Scientist: The starting design is a nanobody against an ArsR family transcriptional regulator from Pseudomonas veronii, with both chains numbered sequentially.

Target: MTDPMNPITLFKCLADDTRTKITMLVVSEGELCVCELTAALEMNQPKISRHLALLRSAGLLMDRRQGQWVYYRLNPDLPAWVTAVLKEVVDANQQWLETETKRLCAMNDRPINQAVCS

Starting binder: DVQLVESGGGLVQPGGSLRLSCAYSGSTSNIVEVDWYRQAPGKERELVAGIVFNGGSGADSTNYADSVKGRFTISRDSAKNTVYLQMNSLKPEDTAVYYCNAHDMTLVTETDYWGQGTQVTVSS

Co-folded model of the target and the binder:
């Protein structure tokens, strides 16, 4: 039986700079691949992949494969309060991610998603 | 705790091949990456190859030092709790003690575990 996301687990997910930035970028974009996160955060791919594995294991994100790409998005089964908390964090703190967003928009070889660049 | 045991080292001629094994045991559910390092006498320990475990739908993510790309392949068998390093086209400069390193990571902790090492000697 799967336990629902509780507040302690959510806050542990977000108690890391890298995981919070990953989560906020995913909320803003809807879906991102590892290459986009690597470029936005200027971190090596193993480090990004380790944090993504933790976020997936905690039930905050889920992945899907499409062709050669692995995409991450918020788990659609999250309770509404979790989604609401994350939206408020993003809406109130967009300036905190300004540099990462600029890097993401400057990528030449992104997959199709460009929502935050407008 | 996590225990790591390397095996498969030995003496081989230049151009030969070896397959190293890193068996991990104990409390292994939080291992997120296994790496191979090597250390030649008088030199610093260096990263050779790494594999990040994918718990989802994608393939594990691998990385290699430039000096071994195309010659070495890292892989894992999760059913056997083992990571392999296939080393082909071995050169004398590959001579070193090879160490397995497991990165254990939770939302709140990070810990590295090291094996005891296995000697690889490439000599004619």
């Amino acid at each position: 039986m799967t336990d629902p996301m509780n507040p302690i687990t959510l806050f542990k997910c977000l108690a890391d700079d890298t995981r919070t930035k990953i989560t906020m970028l995913v909320v803003s974009e809807g879906e991102l691949c590892v290459c986009e996160l690597t470029a936005a955060l200027e971190m090596n791919q193993p480090k990004i992949s380790r944090h993504l594995a933790l976020l997936r294991s905690a039930g905050l994100l889920m992945d899907r494969r499409q062709g050669q790409w692995v995409y991450y998005r918020l788990n659609p089964d999250l309770p509404a309060w979790v989604t609401a908390v994350l939206k408020e964090v993003v809406d109130a703190n967009q300036q905190w991610l300004e540099t990462e967003t600029k890097r993401l928009c400057a990528m030449n070889d992104r997959p199709i998603n460009q929502a935050v660049c407008s | 705790d996590v225990q790591l045991v390397e095996s498969g080292g030995g003496l081989v001629q230049p151009g030969g091949s070896l397959r190293l094994s890193c068996a991990y045991s104990g409390s292994t559910s939080n291992i997120v990456e296994v790496d191979w390092y090597r250390q030649a006498p008088g030199k610093e320990r260096e990263l050779v190859a790494g594999i990040v475990f994918n718990g989802g739908s994608g393939a594990d993510s691998t990385n290699y030092a430039d000096s071994v790309k195309g010659r070495f392949t890292i892989s894992r068998d999760s059913a056997k709790n083992t990571v392999y390093l296939q080393m082909n086209s071995l050169k004398p400069e590959d001579t070193a003690v090879y160490y397995c390193n497991a990165h254990d990571m939770t939302l709140v902790t990070e810990t590295d575990y090291w094996g005891q090492g296995t000697q690889v000697t490439v000599s004619s």

How does it sit?

Colleague: It gathers around the target's helical Arg50, which the binder's Val32, Glu33, Val52, His103 and Met105 all touch. CDR2 reaches the target's Arg56 and Asp63, while CDR3 extends to its Lys12, Cys13 and Arg19. All the structures and outcomes here are model predictions, untested by experiment.

Scientist: In the first round, how does Met105Arg change predicted affinity?

Colleague: It falls sharply. In CDR3, Met105 lies against the target's Arg50, His51 and Leu54, and with arginine the model finds no reliable placement for the binder. A positive charge is probably unwelcome in a partly greasy site beside Arg50. The starting design stays as the reference, our best so far.

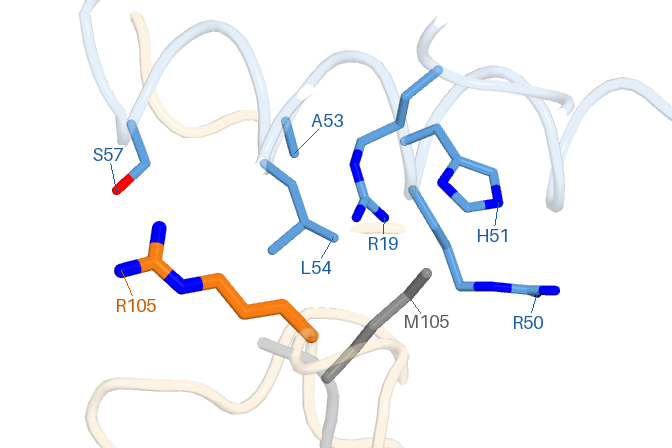
Met105Arg overlaid on the earlier pose near the target's Arg50, His51 and Leu54, with the old side chain gray, the new one orange and target residues blue. These views use one predicted model apiece and draw its polar contacts as dashes; a bond that most other predictions lack is treated as absent in the text.

Scientist: Does Ser57Gly sacrifice binding strength?

Colleague: Yes, predicted strength drops, and the pose becomes uncertain. The binder's Ser57 makes a backbone hydrogen bond to the target's Asp63, on a strand. Glycine could make that bond too, but may leave CDR2 too floppy to hold it. Serine stays.

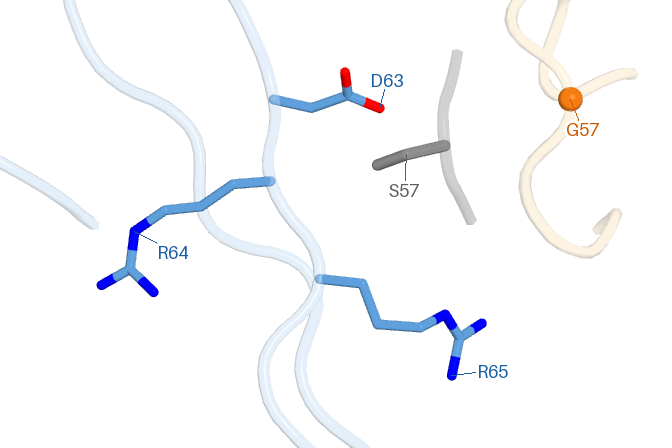
Ser57Gly overlaid on the earlier pose, near the target's Asp63, Arg64 and Arg65.

Scientist: Is complex formation favoured or disfavoured by Asn54Thr?

Colleague: Favoured, in the prediction. Asn54 in CDR2 only grazes the target's Asp63, whereas threonine gains a backbone hydrogen bond to the target's Arg56. Since the bond uses the backbone, the side chain presumably helps by changing how the loop settles. This becomes the reference.

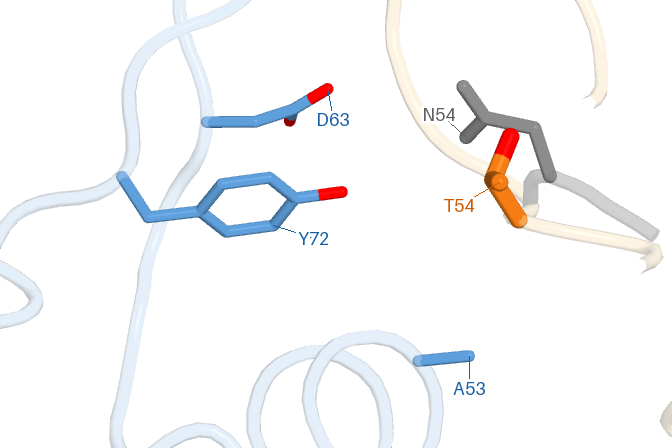
Asn54Thr, with the target's Ala53, Asp63 and Tyr72.

Scientist: What is your best estimate for Glu33Lys+Gly55Ala: does it strengthen, weaken or preserve binding?

Colleague: It weakens it greatly, by this estimate. The binder's Glu33 forms a salt bridge with the target's Arg50, and its Gly55 a backbone hydrogen bond to the target's Arg56. The variant has no dependable pose. Lysine could repel Arg50 and alanine could strain the loop, but this round cannot separate them. Neither is kept.

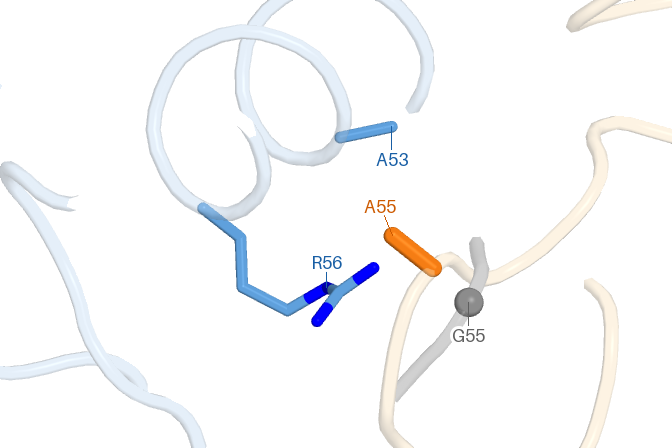
Gly55Ala from this pair, overlaid on the earlier pose beside the target's Ala53 and Arg56.

Scientist: Does the Val32Leu+Ser57Val variant bind more tightly than the reference?

Colleague: No, predicted binding is much weaker, and the model cannot settle on an arrangement. Val32 in CDR1 rests on the target's Arg50, and the binder's Ser57 now holds the target's Asp63 through both backbone and side chain. Valine lacks serine's hydroxyl, and leucine changes the shape presented to Arg50. Either could be responsible, and both are dropped.

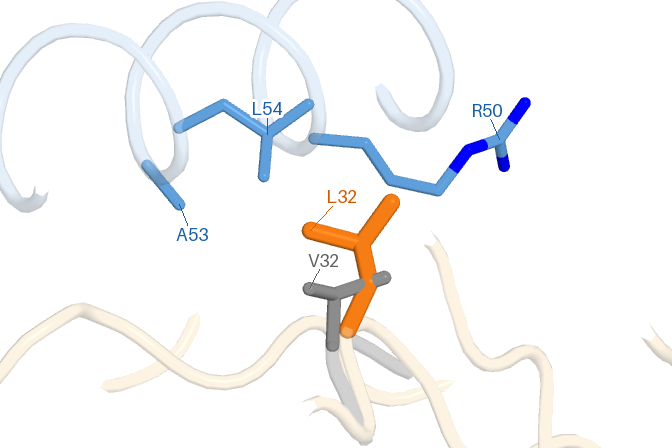
Val32Leu from this pair, overlaid on the earlier pose near the target's Arg50, Ala53 and Leu54.

Scientist: What happens to predicted affinity with Thr54Met?

Colleague: It rises. Methionine keeps the backbone hydrogen bond to the target's Arg56 and adds packing against its Ser49. The long, flexible side chain seems to reach helix surface that threonine cannot. The reference now carries Met54.

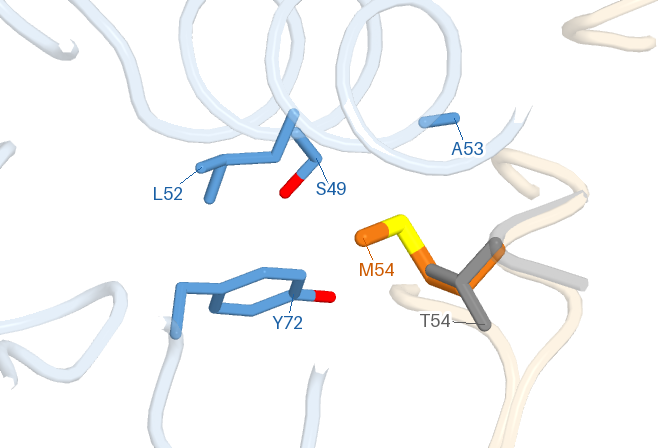
Thr54Met, with the target's Ser49, Leu52, Ala53 and Tyr72.

Scientist: Does Glu33Asp cost any binding strength?

Colleague: Yes, the model expects a loss. Both acids lie against the target's Arg50 and form a salt bridge with it, so the contacts don't explain the difference. Perhaps aspartate, one carbon shorter, reaches it less comfortably. Glu33 remains.

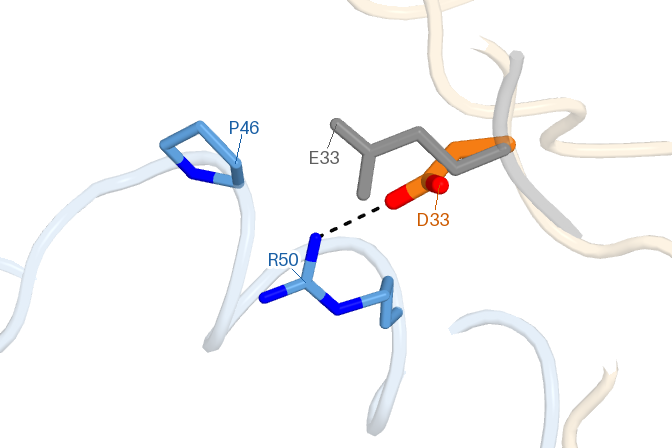
Glu33Asp, with the target's Pro46 and Arg50.

Scientist: Does Gly58Ala favour or disfavour the complex?

Colleague: Neither; predicted formation is about the same. Gly58 in CDR2 skims the target's Asp63, Arg65 and Val70. Alanine's methyl group settles on Val70, and the binder's Ser57 gains a backbone hydrogen bond to Arg65. Added contacts need not bring a net benefit, and the reference keeps glycine.

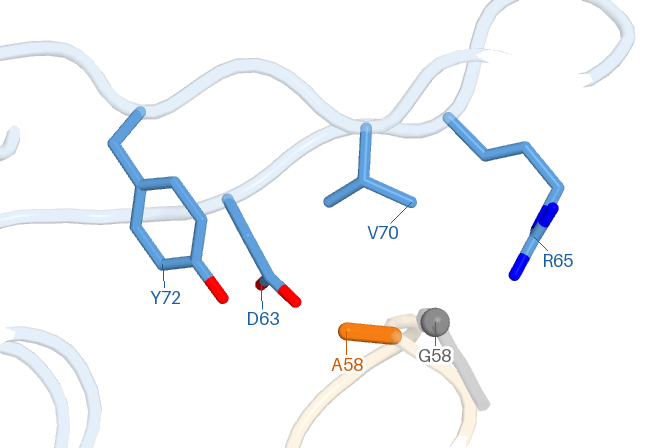
Gly58Ala, with the target's Asp63, Arg65, Val70 and Tyr72.

Scientist: Would you estimate that Val32Ile+Glu33Gln strengthens, weakens or preserves binding?

Colleague: Strengthens, by this estimate. Where valine touches the target's Arg50, isoleucine also reaches its Ala53 and Leu54. Glutamine still lies along Arg50, trading the salt bridge for a hydrogen bond, and the binder's Met54 gains contact with Ala53. Fuller nonpolar packing may be the reason, though neither substitution can take the credit alone. Both enter the reference.

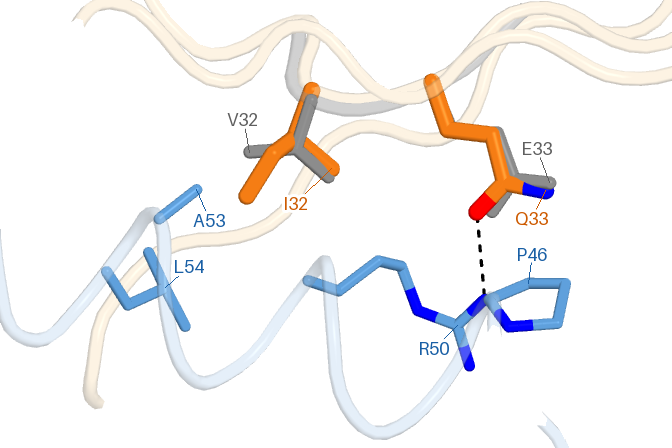
Val32Ile+Glu33Gln, with the target's Pro46, Arg50, Ala53 and Leu54.

Scientist: Is Gly56Ala+Leu107Trp a tighter binder than the reference?

Colleague: No, it is predicted to be far weaker, with no trustworthy pose. The binder's Gly56 only brushes the target's Arg56 and Asp63. Leu107 in CDR3 nestles against the target's Lys12, Cys13 and Arg19, with a backbone hydrogen bond to Arg19. Tryptophan may be too bulky there, or alanine may distort CDR2. Neither goes forward.

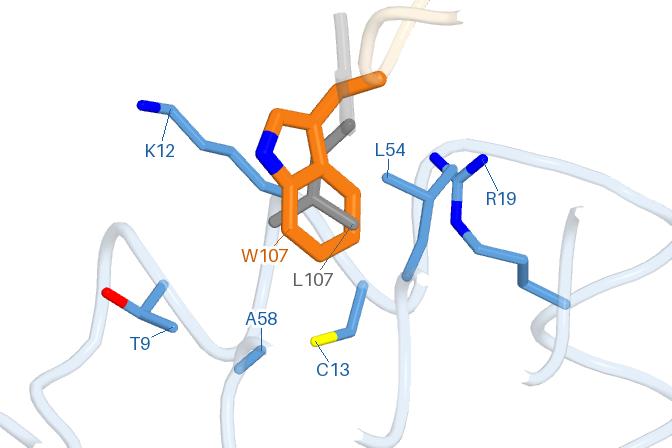
Leu107Trp from this pair, with the target's Lys12, Cys13, Arg19 and Leu54.

Scientist: How does predicted affinity respond to Thr106Ile?

Colleague: It falls steeply, and the binder's placement becomes unclear. Thr106 has only a glancing contact with the target's Leu54, which hardly explains so large an effect. Its hydroxyl might help shape CDR3 between Met105 and Leu107. Threonine is retained.

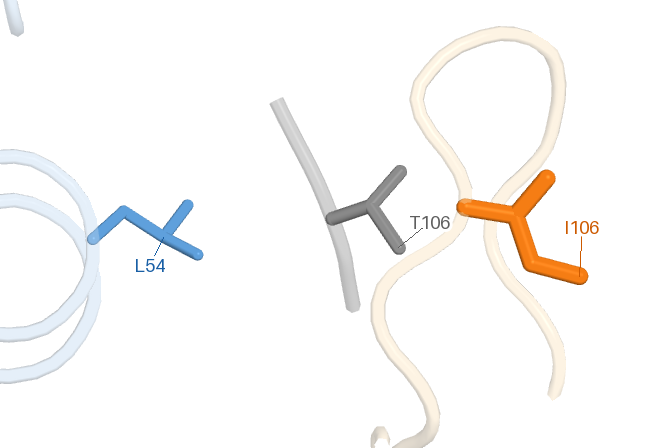
Thr106Ile overlaid on the earlier pose, beside the target's Leu54.

Scientist: Is binding strength sacrificed with Val108Phe?

Colleague: Yes, computed strength declines. Both side chains rest on the target's Lys12, so the ring finds no new partner. The contacts give no clear cause, though a compact residue may suit this part of CDR3 better. Val108 stays.

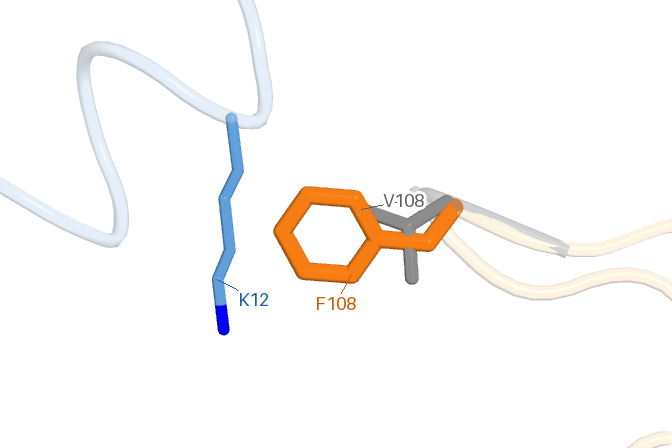
Val108Phe, with the target's Lys12.

Scientist: Is formation of the complex favoured or disfavoured by Gly55Ile?

Colleague: Strongly disfavoured, in the model. The binder's Gly55 hydrogen-bonds through its backbone to the target's Arg56, and isoleucine leaves no convincing pose. Glycine permits close approaches and backbone angles that branched residues resist, and this loop may need either. The reference is unchanged.

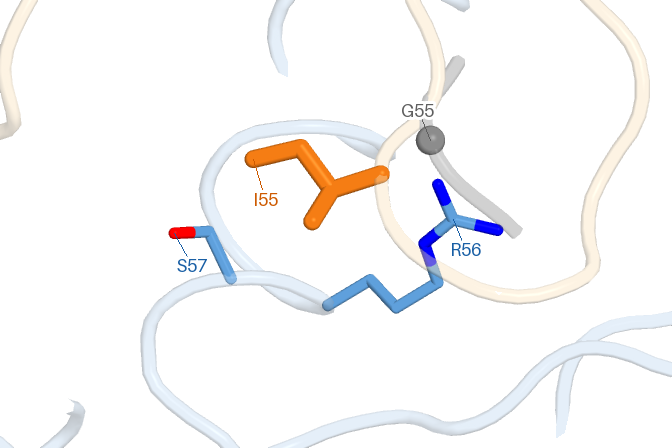
Gly55Ile, with the target's Arg56 and Ser57.

Scientist: And your best estimate for Gly55Phe: stronger, weaker or preserved binding?

Colleague: Much weaker, by this estimate. An aromatic ring can stack on arginine, yet no secure pose replaces glycine's backbone bond to the target's Arg56. Together with isoleucine, and less conclusively the earlier alanine pair, this suggests the position tolerates little or no side chain. Gly55 stays.

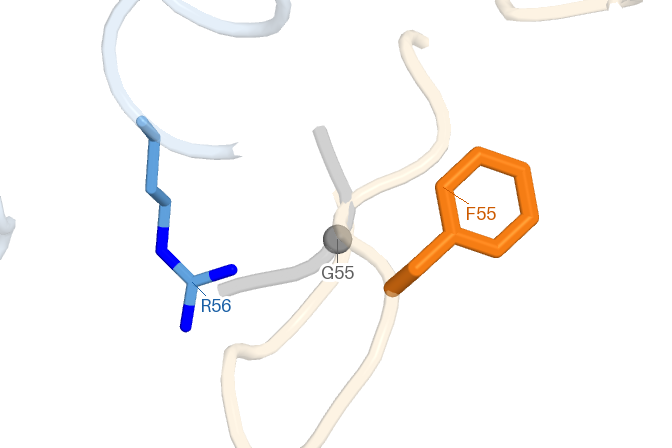
Gly55Phe, with the target's Arg56.

Scientist: Does the Leu107Glu variant hold the target more tightly than the reference?

Colleague: No, expected binding is far weaker, and the pose is unresolved. An acid might look attractive near the target's Lys12 and Arg19, but leucine packs against those residues and Cys13. Lysine and arginine have long hydrocarbon stems, so this site probably rewards a nonpolar fit over an opposite charge. Leucine is kept.

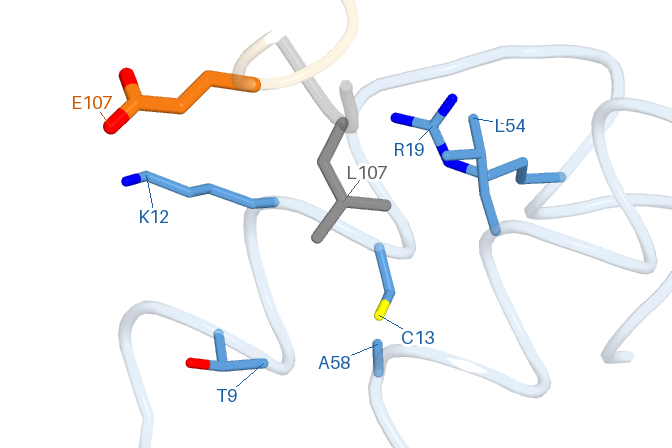
Leu107Glu overlaid on the earlier pose, near the target's Lys12, Cys13 and Arg19.

Scientist: Describe the change in predicted affinity from Ile32Leu.

Colleague: It falls a long way. Leucine touches the same target residues, Arg50, Ala53 and Leu54, and the binder's Gly58 even gains a backbone hydrogen bond to the target's Asp63, so the contacts don't account for it. Valine and isoleucine both branch next to the backbone, which may brace CDR1 in a way leucine cannot. That would also fit the earlier Val32Leu pair. Ile32 remains.

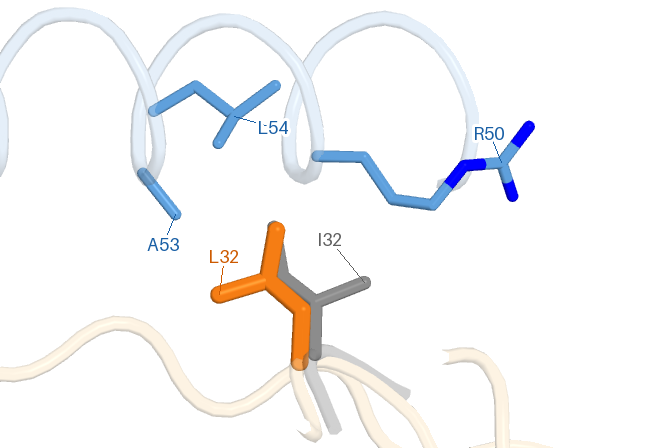
Ile32Leu, with the target's Arg50, Ala53 and Leu54.

Scientist: Does Gln33Asp+Gly56Glu give up binding strength?

Colleague: Yes, a great deal, in the prediction. Aspartate replaces glutamine's hydrogen bond to the target's Arg50 with a salt bridge, but Glu56 finds no lasting partner where glycine grazes the target's Arg56 and Asp63. CDR2 also loses Met54's packing on the target's Ser49 and the backbone bonds from Gly55 to Arg56 and Ser57 to Asp63. That suggests glutamate disturbs the loop, although aspartate at 33 is unfavourable in an earlier round and may share the blame. Neither is adopted.

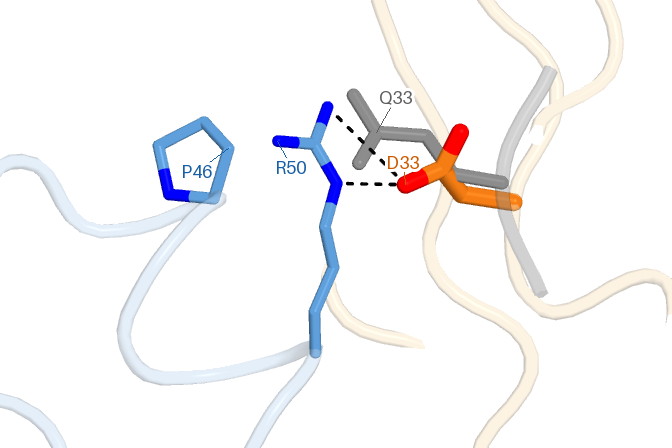
Gln33Asp from this pair, with the target's Pro46 and Arg50.

Scientist: Which design is best overall?

Colleague: The one carrying Val32Ile+Glu33Gln+Asn54Met. It is predicted to bind far better than the start, and its modelled interface is confident.

Final binder: DVQLVESGGGLVQPGGSLRLSCAYSGSTSNIIQVDWYRQAPGKERELVAGIVFMGGSGADSTNYADSVKGRFTISRDSAKNTVYLQMNSLKPEDTAVYYCNAHDMTLVTETDYWGQGTQVTVSS

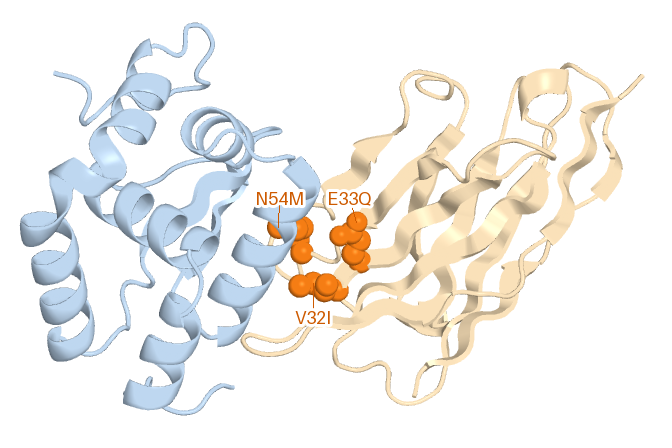
The whole final complex, with the target pale blue, the binder pale orange and side chains that differ from the start as orange spheres.

Scientist: So what does this target want from a binder?

Colleague: The predictions favour close packing around the target's Arg50 and its helix, supplied by the binder's Ile32, Val52, His103 and Met105. Position 32 appears to prefer branching next to the backbone. Position 33 seems to want a polar side chain long enough to meet Arg50 comfortably, and neutral glutamine serves alongside Ile32.

In CDR2, they favour methionine at 54 against the target's Ser49 and Ala53, glycine at 55 for the backbone bond to its Arg56, and serine at 57 for its Asp63. Keeping Gly56 is prudent, though it changes only in pairs. In CDR3, they favour Thr106, then nonpolar Leu107 and compact Val108 against the patch around the target's Lys12. The framework's Ser61 adds hydrogen bonds to the target's Gln45 and Ser49, and its Asn63 rests on the target's Pro46, but neither is varied.

The predictions argue against arginine at 105, glutamate at 107, leucine at 32, aspartate at 33, isoleucine at 106 and bulk at 55 or 108. Although the target's face is rich in positive charge, they favour a snug fit and undisturbed loops over adding acids to the binder.